Fitting an antibody Fv to a DUF3301 domain-containing protein

Our starting design is an antibody Fv, a heavy and a light variable domain, and it has no reliably predicted way of sitting on its target, a DUF3301 domain-containing protein from Methylococcales. All the structures and outcomes here are computed, and none has been measured.

Target sequence: MFNNIVSISLLLLFYWYWQAAQTAKMLALHATKSRCMALELLMLDEYVALSGMGLKRNAAGKWQVCRCYTFEFASIGDERYNGVCTVLGDRVLSITMQPYRIE

Starting design: VH: QVQLVQSGAEVKKPGASVKLSCKASGYTFTDYGMNWVRQAPGQGLEWIGRILPRYGATSYAQKFQGRATLTADESTSTAYMELSSLRSEDTAVYFCARLKTRDPNSGLKYWGQGTLVTVSS VL: DIQMTQSPSSLSASVGDRVTITCRASQSIEDDLNWYQQKPGKAPKLLIYAADKLESGVPSRFSGSGSGTDFTLTISSLQPEDFATYYCQQGYPDPLTFGQGTKVEIK

This is the structural model for those sequences.
Amino acid sequence: MFNNIVSISLLLLFYWYWQAAQTAKMLALHATKSRCMALELLMLDEYVALSGMGLKRNAAGKWQVCRCYTFEFASIGDERYNGVCTVLGDRVLSITMQPYRIE
Amino acid sequence: QVQLVQSGAEVKKPGASVKLSCKASGYTFTDYGMNWVRQAPGQGLEWIGRILPRYGATSYAQKFQGRATLTADESTSTAYMELSSLRSEDTAVYFCARLKTRDPNSGLKYWGQGTLVTVSS
Amino acid sequence: DIQMTQSPSSLSASVGDRVTITCRASQSIEDDLNWYQQKPGKAPKLLIYAADKLESGVPSRFSGSGSGTDFTLTISSLQPEDFATYYCQQGYPDPLTFGQGTKVEIK
């Protein structure tokens, strides 16, 4: 009885963690794609990869999970460039892009 | 000099589709996105979307998502805009336009002459 | 989506008048604001880009100012060729949106 309750509780916690991670990944993907398109850049593979996790205080002082996602983009030619999208909790905090050629 | 030349006026019935063209010259077609903007008679300007010809990537205003299709042909330096399920409120002059530079705050400097699409029953 | 609100919708003015048109964004767009002039039957013409930068070939009587949410186009001394409709436009993010326009007419 007790071991089953603990097992079910751990599965529920993992599910909730996984849901938060998927939400953050979708936020990063959408924000990154929108940013690239507005700069007339192609987001390669339309894919973001989790590259880091941590905890950070938001503006209200509460601890939230901070997730860093890497992505690649193209401008002109065959070169691939890298960028990082940082998501704090359920908000995109920043998008940083490697300097790229436009000519 | 950059020049955008659009296809001729179209008259369509409600429910039909129209495909407009915008031929670009005077620059490397694949280096710049092509924007589409329309203006109904006596009304303001409305952005439809943008295509990046090198990659075929597109962005659409939500109002046109699912009805508008932007394409480009690199070999002819021509951008296309297709609008399906036409209604009378789609009667407008349709423009193609390009940014001055690839910076979004550089403004739409280069415009086609416009194509009138009339949708009437 | 960012809404752009122009004021006034129309105005009447005489040659030589100073004309001011305002544009307000529903949220901050920094300096990503462009101004266009359009005459009947013609494509829009870019006047001002990046809020305050004058496009080449545009007379110096046109000027732009503002940042964030509030922007202003000023014509220092109105000329006969300046009677037209003026639009502001936010350049980032997508979708691009235009103000509803300001028609400048002869008094």

Residues are numbered sequentially along each chain, not by an antibody scheme. Binder residues are marked heavy or light. Each mutant carries one swap and is compared with the reference, the best design up to that point.

1. Problem: In what direction, if any, would heavy L52F, in CDR-H2, move predicted binding? Solution: Downward. Neither the leucine nor the larger, aromatic phenylalanine gives a trustworthy pose, so we have no contacts with which to explain the drop. The starting design remains the reference.

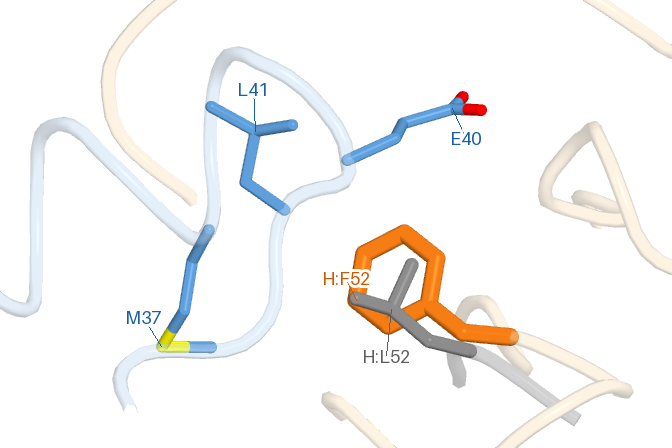
Heavy L52F near target Met37, Glu40 and Leu41, with the old side chain gray, the new one orange and the target's residues blue. The close-ups each come from a single predicted structure, whose polar contacts are dashed; the text follows the consensus of the predictions, so the two can differ.

2. Problem: Does the heavy Y55F mutant, also in CDR-H2, show enhanced predicted affinity over the reference? Solution: Yes, enhanced. With tyrosine the placement is uncertain, but now a defined pose emerges, with heavy Phe55 resting against target Leu42, Ala74 and Ser75. The swap removes only a hydroxyl, which suggests that this largely nonpolar patch of loops prefers a plain ring. This mutant becomes the reference.

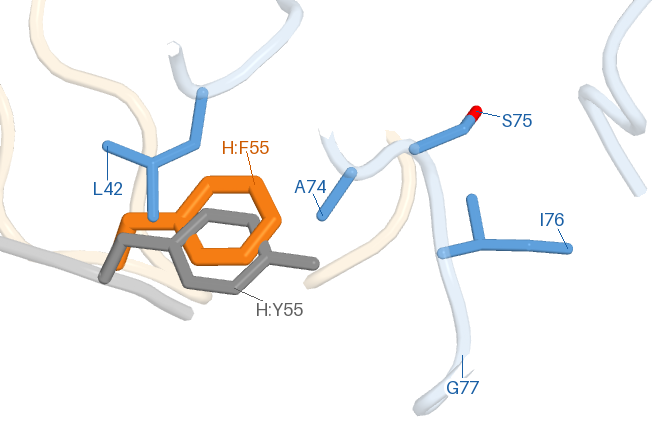
Heavy Y55F beside target Leu42, Ala74, Ser75, Ile76 and Gly77.

3. Problem: Does heavy R50S, in CDR-H2, represent an improvement in predicted binding? Solution: No, a large regression. Heavy Arg50 lies against target Met37, a helix residue, and hydrogen-bonds to its backbone. With serine, the complex no longer has a dependable pose. Serine can donate a hydrogen bond too, but it is probably much too short to reach, and it has no positive charge. We keep the arginine.

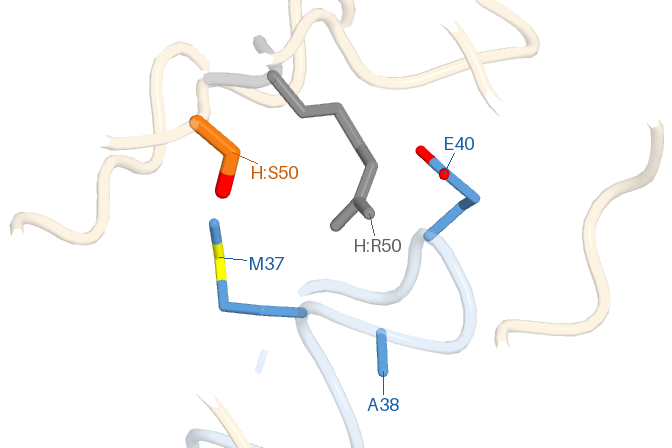
Heavy R50S with target Met37, Ala38 and Glu40.

4. Problem: Might the heavy L52H mutant be expected to bind more poorly? Solution: Yes, much poorer binding is expected. In the reference, heavy Leu52 nestles against target Met37 and Glu40, whereas histidine leaves the binder's position unresolved. A flat, polar ring is presumably a poor substitute for a branched hydrocarbon beside methionine. Leucine stays.

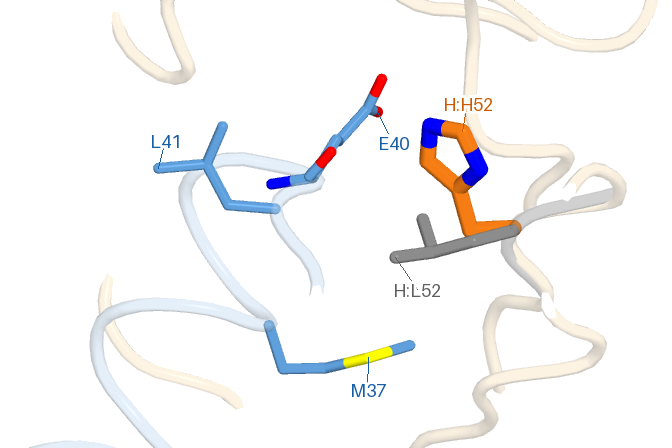
Heavy L52H, laid onto the earlier design's pose, with target Met37, Glu40 and Leu41.

5. Problem: Which way, if at all, would heavy D31N, in CDR-H1, shift predicted binding? Solution: Upward. Heavy Asp31 only grazes target Glu40 and Ile76. Asparagine brushes those two as well as Ile102 and Glu103, and elsewhere heavy Pro104 comes to rest on target Ala38. Such faint contacts at the swapped position explain little, but removing a negative charge near two glutamates may relieve repulsion. The new reference carries heavy D31N+Y55F.

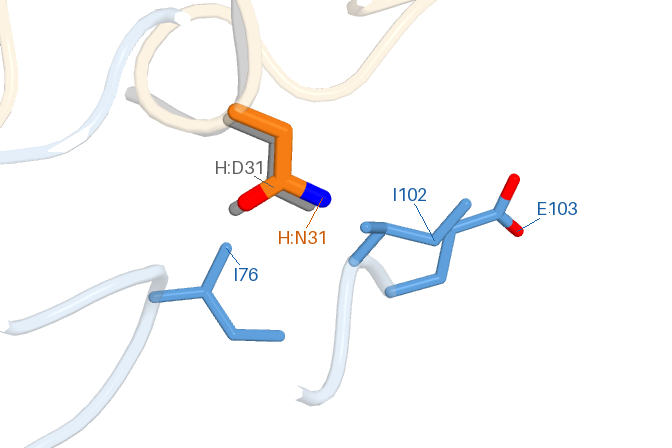
Heavy D31N near target Ile76, Ile102 and Glu103.

6. Problem: Does heavy F55M enhance computed affinity over the reference? Solution: No, it is greatly diminished. Heavy Phe55 spans target Leu42, Ala74 and Ser75, while methionine holds on to Leu42 alone. Both side chains are hydrophobic, so the likely difference is shape: a broad, rigid ring covers a patch that a thin, flexible chain cannot. Phenylalanine is retained.

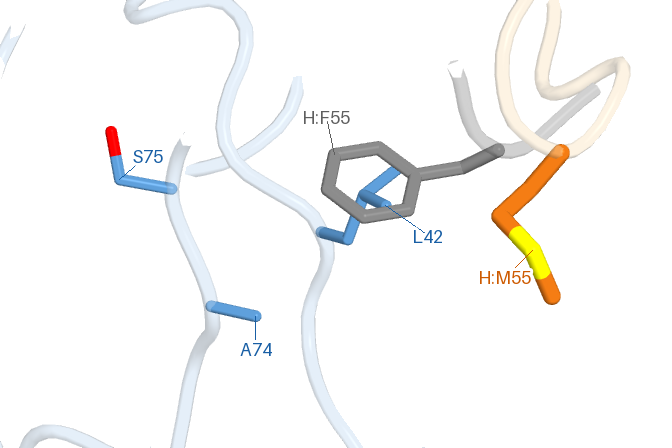
Heavy F55M with target Leu42, Ala74 and Ser75.

7. Problem: Is heavy L52F an improvement in predicted binding when made on the present reference? Solution: No, a large regression. This time we can see what is given up: the fit of heavy Leu52 against target Met37 and Glu40, and with it any reliable pose. Since nonpolar phenylalanine fares badly just as histidine does, polarity cannot be the whole story, and the space seems not to suit a ring. The reference is unchanged.

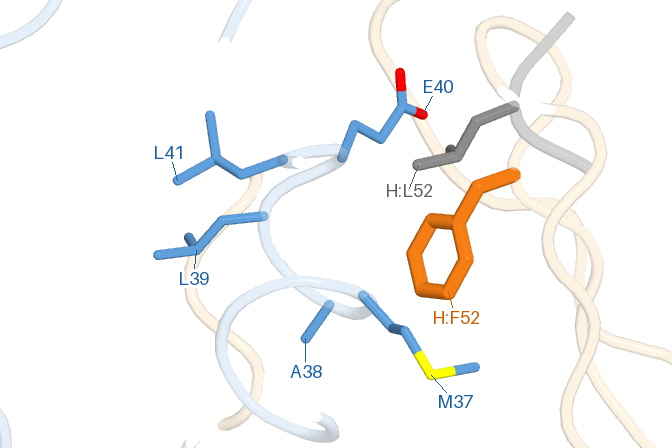
Heavy L52F beside target Met37, Ala38, Leu39, Glu40 and Leu41.

8. Problem: Might heavy R102K, in CDR-H3, be expected to weaken binding? Solution: No; binding should be similar. Heavy Arg102 lies along target Glu40 and hydrogen-bonds both to its backbone and to Ser75. Lysine keeps the packing but makes neither bond. We may infer that a long, positive side chain beside Glu40 matters more than those particular bonds. With no gain to show, the swap is not adopted.

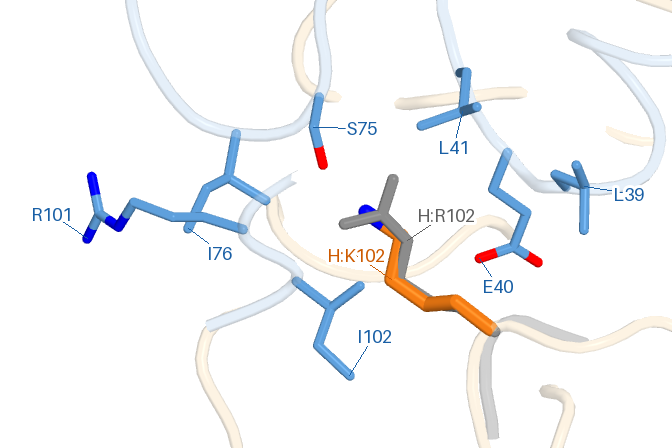
Heavy R102K among target Leu39, Glu40, Leu41, Ser75, Ile76, Arg101 and Ile102.

9. Problem: In what direction, if any, would heavy G33K, in CDR-H1, move predicted binding? Solution: Steeply downward. Heavy Gly33 hydrogen-bonds to target Glu40 through its own backbone, and the lysine mutant has no well-defined pose. A positive charge near glutamate sounds attractive, but a backbone bond requires a close approach, which probably leaves no room for so long a side chain. Glycine stays.

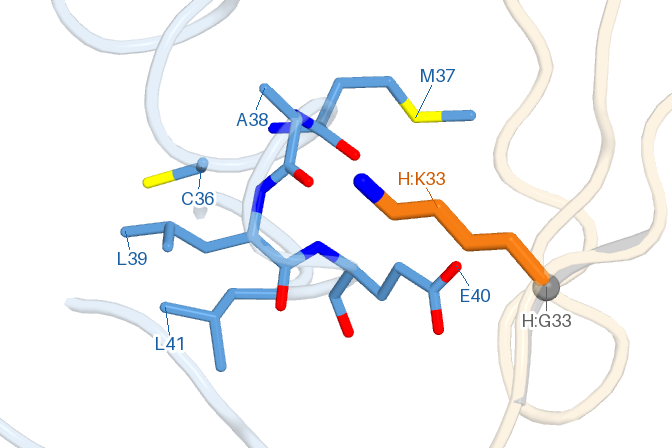
Heavy G33K, laid onto the earlier design's pose, with target Cys36, Met37, Ala38, Leu39, Glu40 and Leu41.

10. Problem: Does heavy F55Y show enhanced predicted affinity over the reference? Solution: No, diminished. Tyrosine still meets target Leu42 and adds a hydrogen bond to the backbone of Gly77, but it gives up the contacts that heavy Phe55 makes with Ala74 and Ser75. Satisfying the hydroxyl may draw the ring off its patch, so a new hydrogen bond need not be a net gain. We keep phenylalanine, in agreement with the second mutant.

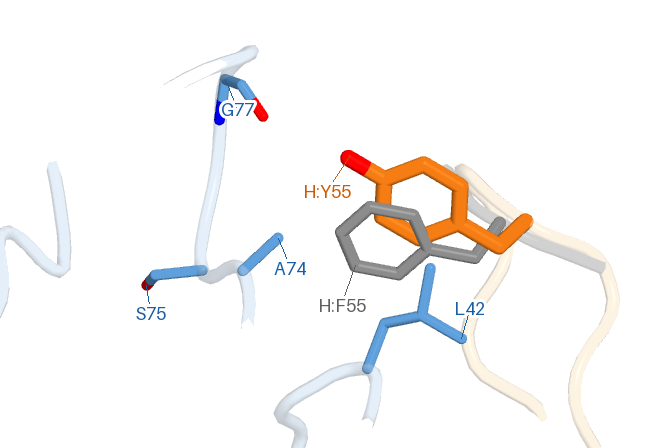
Heavy F55Y with target Leu42, Ala74, Ser75 and Gly77.

11. Problem: Does heavy R50K represent an improvement in modelled binding? Solution: No; it is neither better nor worse. Lysine does what heavy Arg50 does, leaning on target Met37 and hydrogen-bonding to its backbone. Set beside the serine result, this suggests that the position needs length and a positive tip, which either residue supplies. The reference keeps arginine.

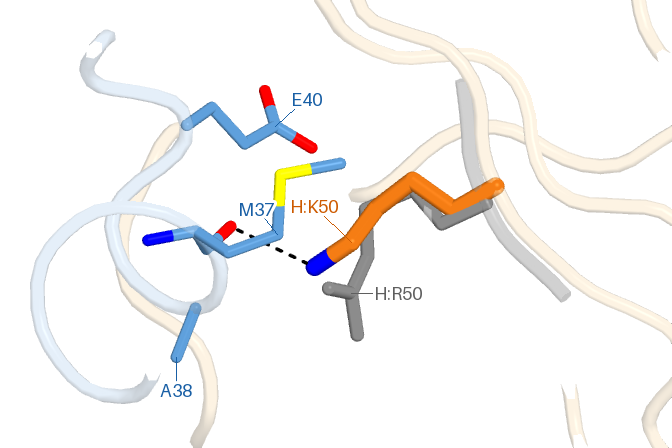
Heavy R50K near target Met37, Ala38 and Glu40.

12. Problem: Might the heavy G33A mutant be expected to bind more poorly? Solution: No; binding should be about the same. Alanine preserves the backbone hydrogen bond from heavy Gly33 to target Glu40 and adds some packing against that residue. Elsewhere, heavy Arg102 gains a salt bridge with Glu40, while heavy Arg50 loses its bond to the Met37 backbone, and these changes may cancel. There appears to be room for a methyl group, though not for lysine. The swap is not carried forward.

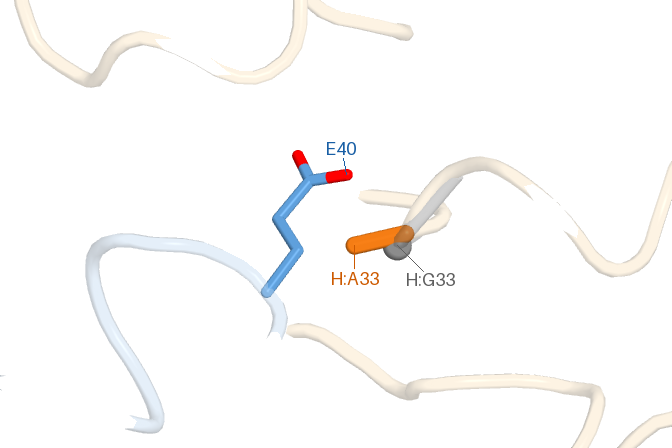
Heavy G33A next to target Glu40.

13. Problem: Which way, if at all, would heavy R54W, in CDR-H2, shift predicted binding? Solution: Downward. Heavy Arg54 lies on target Ile76 and hydrogen-bonds to its backbone. Tryptophan loses both interactions and sits against Gly77 instead. Heavy Arg102 again picks up a salt bridge with Glu40, apparently too little to compensate. A flexible donor seems to suit this target loop better than a bulky ring, and arginine remains.

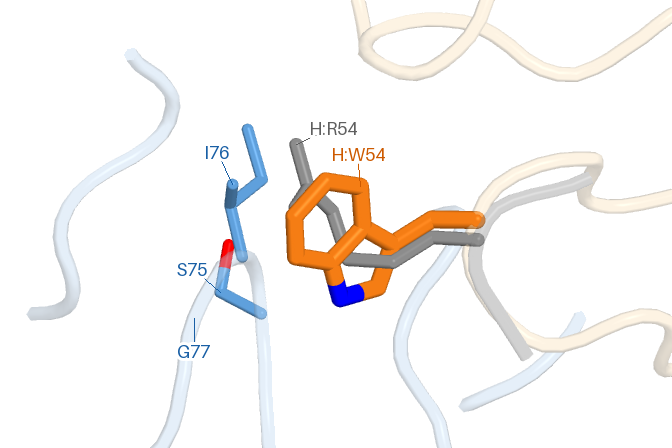
Heavy R54W with target Ser75, Ile76 and Gly77.

14. Problem: Does light P93L, in CDR-L3, enhance predicted affinity over the reference? Solution: Yes, greatly. Light Pro93 has no consistent contact with the target, whereas leucine reaches the helix and settles against Ser34 and Arg35. The effect extends across the interface: heavy Arg50 now packs against target Ala38 and Glu40 and forms a salt bridge with Glu40, while heavy Pro104 and light Tyr92 let go of Ala38. Leucine offers more reach and a freer backbone than proline, and either could help the binder seat itself. The reference now carries light P93L alongside heavy D31N+Y55F.

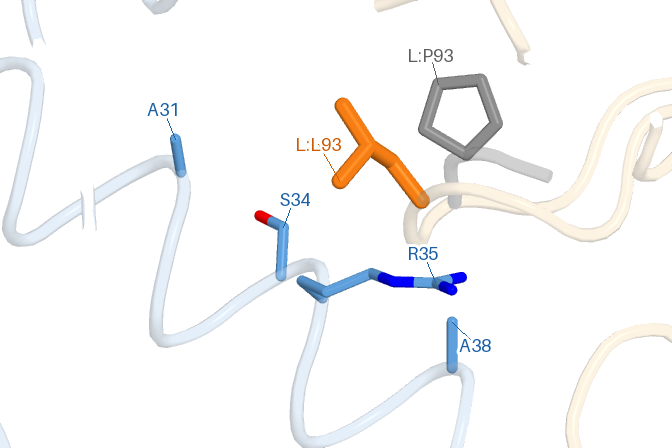
Light P93L beside target Ala31, Ser34, Arg35 and Ala38.

15. Problem: Does heavy L52Y represent an improvement in predicted binding? Solution: No, a large regression. Where heavy Leu52 fits against target Met37 and Glu40, tyrosine merely skims Glu40, Ser75 and Ile76. Nearby, heavy Arg50 loses its packing on Met37 and Ala38 and its salt bridge with Glu40. As with phenylalanine and histidine, a ring seems not to fit, and here we see it disturb a neighbor. Leucine is kept.

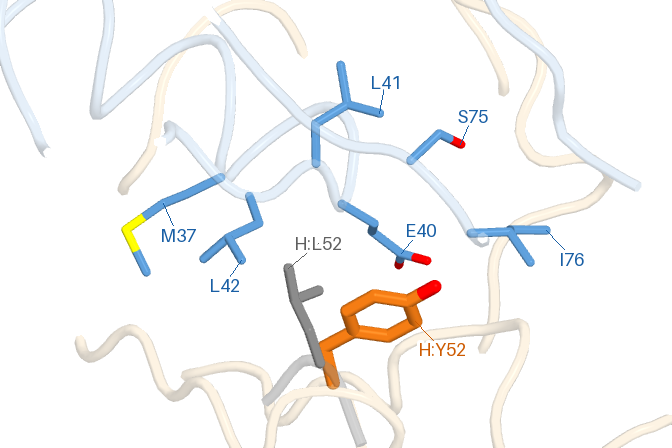
Heavy L52Y among target Met37, Glu40, Leu41, Leu42, Ser75 and Ile76.

The best design overall is therefore heavy D31N+Y55F with light P93L. It is predicted to bind far better than the starting design, and its modelled interface is well defined.

Final design: VH: QVQLVQSGAEVKKPGASVKLSCKASGYTFTNYGMNWVRQAPGQGLEWIGRILPRFGATSYAQKFQGRATLTADESTSTAYMELSSLRSEDTAVYFCARLKTRDPNSGLKYWGQGTLVTVSS VL: DIQMTQSPSSLSASVGDRVTITCRASQSIEDDLNWYQQKPGKAPKLLIYAADKLESGVPSRFSGSGSGTDFTLTISSLQPEDFATYYCQQGYLDPLTFGQGTKVEIK

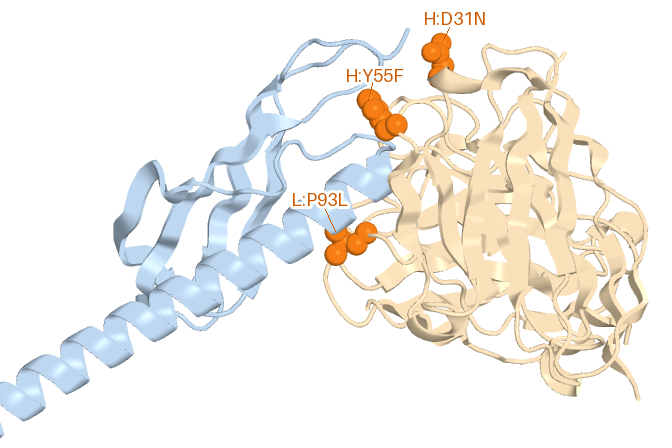
The whole final complex, with the target pale blue, the binder pale orange and the side chains that differ from the start as orange spheres.

What, then, does this target want from a binder? The predictions favor an interface centered on target Met37 and Glu40. Around them, they favor a long, positive side chain at heavy 50, leucine at heavy 52, glycine or alanine at heavy 33, and arginine or lysine at heavy 102. In the final model, both of those arginines form salt bridges with Glu40, heavy Ala57 and Ser59 flank Met37, and heavy Leu99 meets Glu40.

On the target's loops, the predictions favor phenylalanine at heavy 55 to cover Leu42, Ala74 and Ser75, arginine at heavy 54 to bond to the Ile76 backbone, and a neutral asparagine over aspartate at heavy 31. On its helix, they favor leucine at light 93 against Ser34 and Arg35. Light Asp32 and Tyr92 also engage Arg35, and light Asp94 bonds to Ser34, although no mutant tests these three.

The predictions argue against rings at heavy 52, a short side chain at heavy 50, a long one at heavy 33, tryptophan at heavy 54, and either a hydroxyl on the ring or a flexible chain in its place at heavy 55.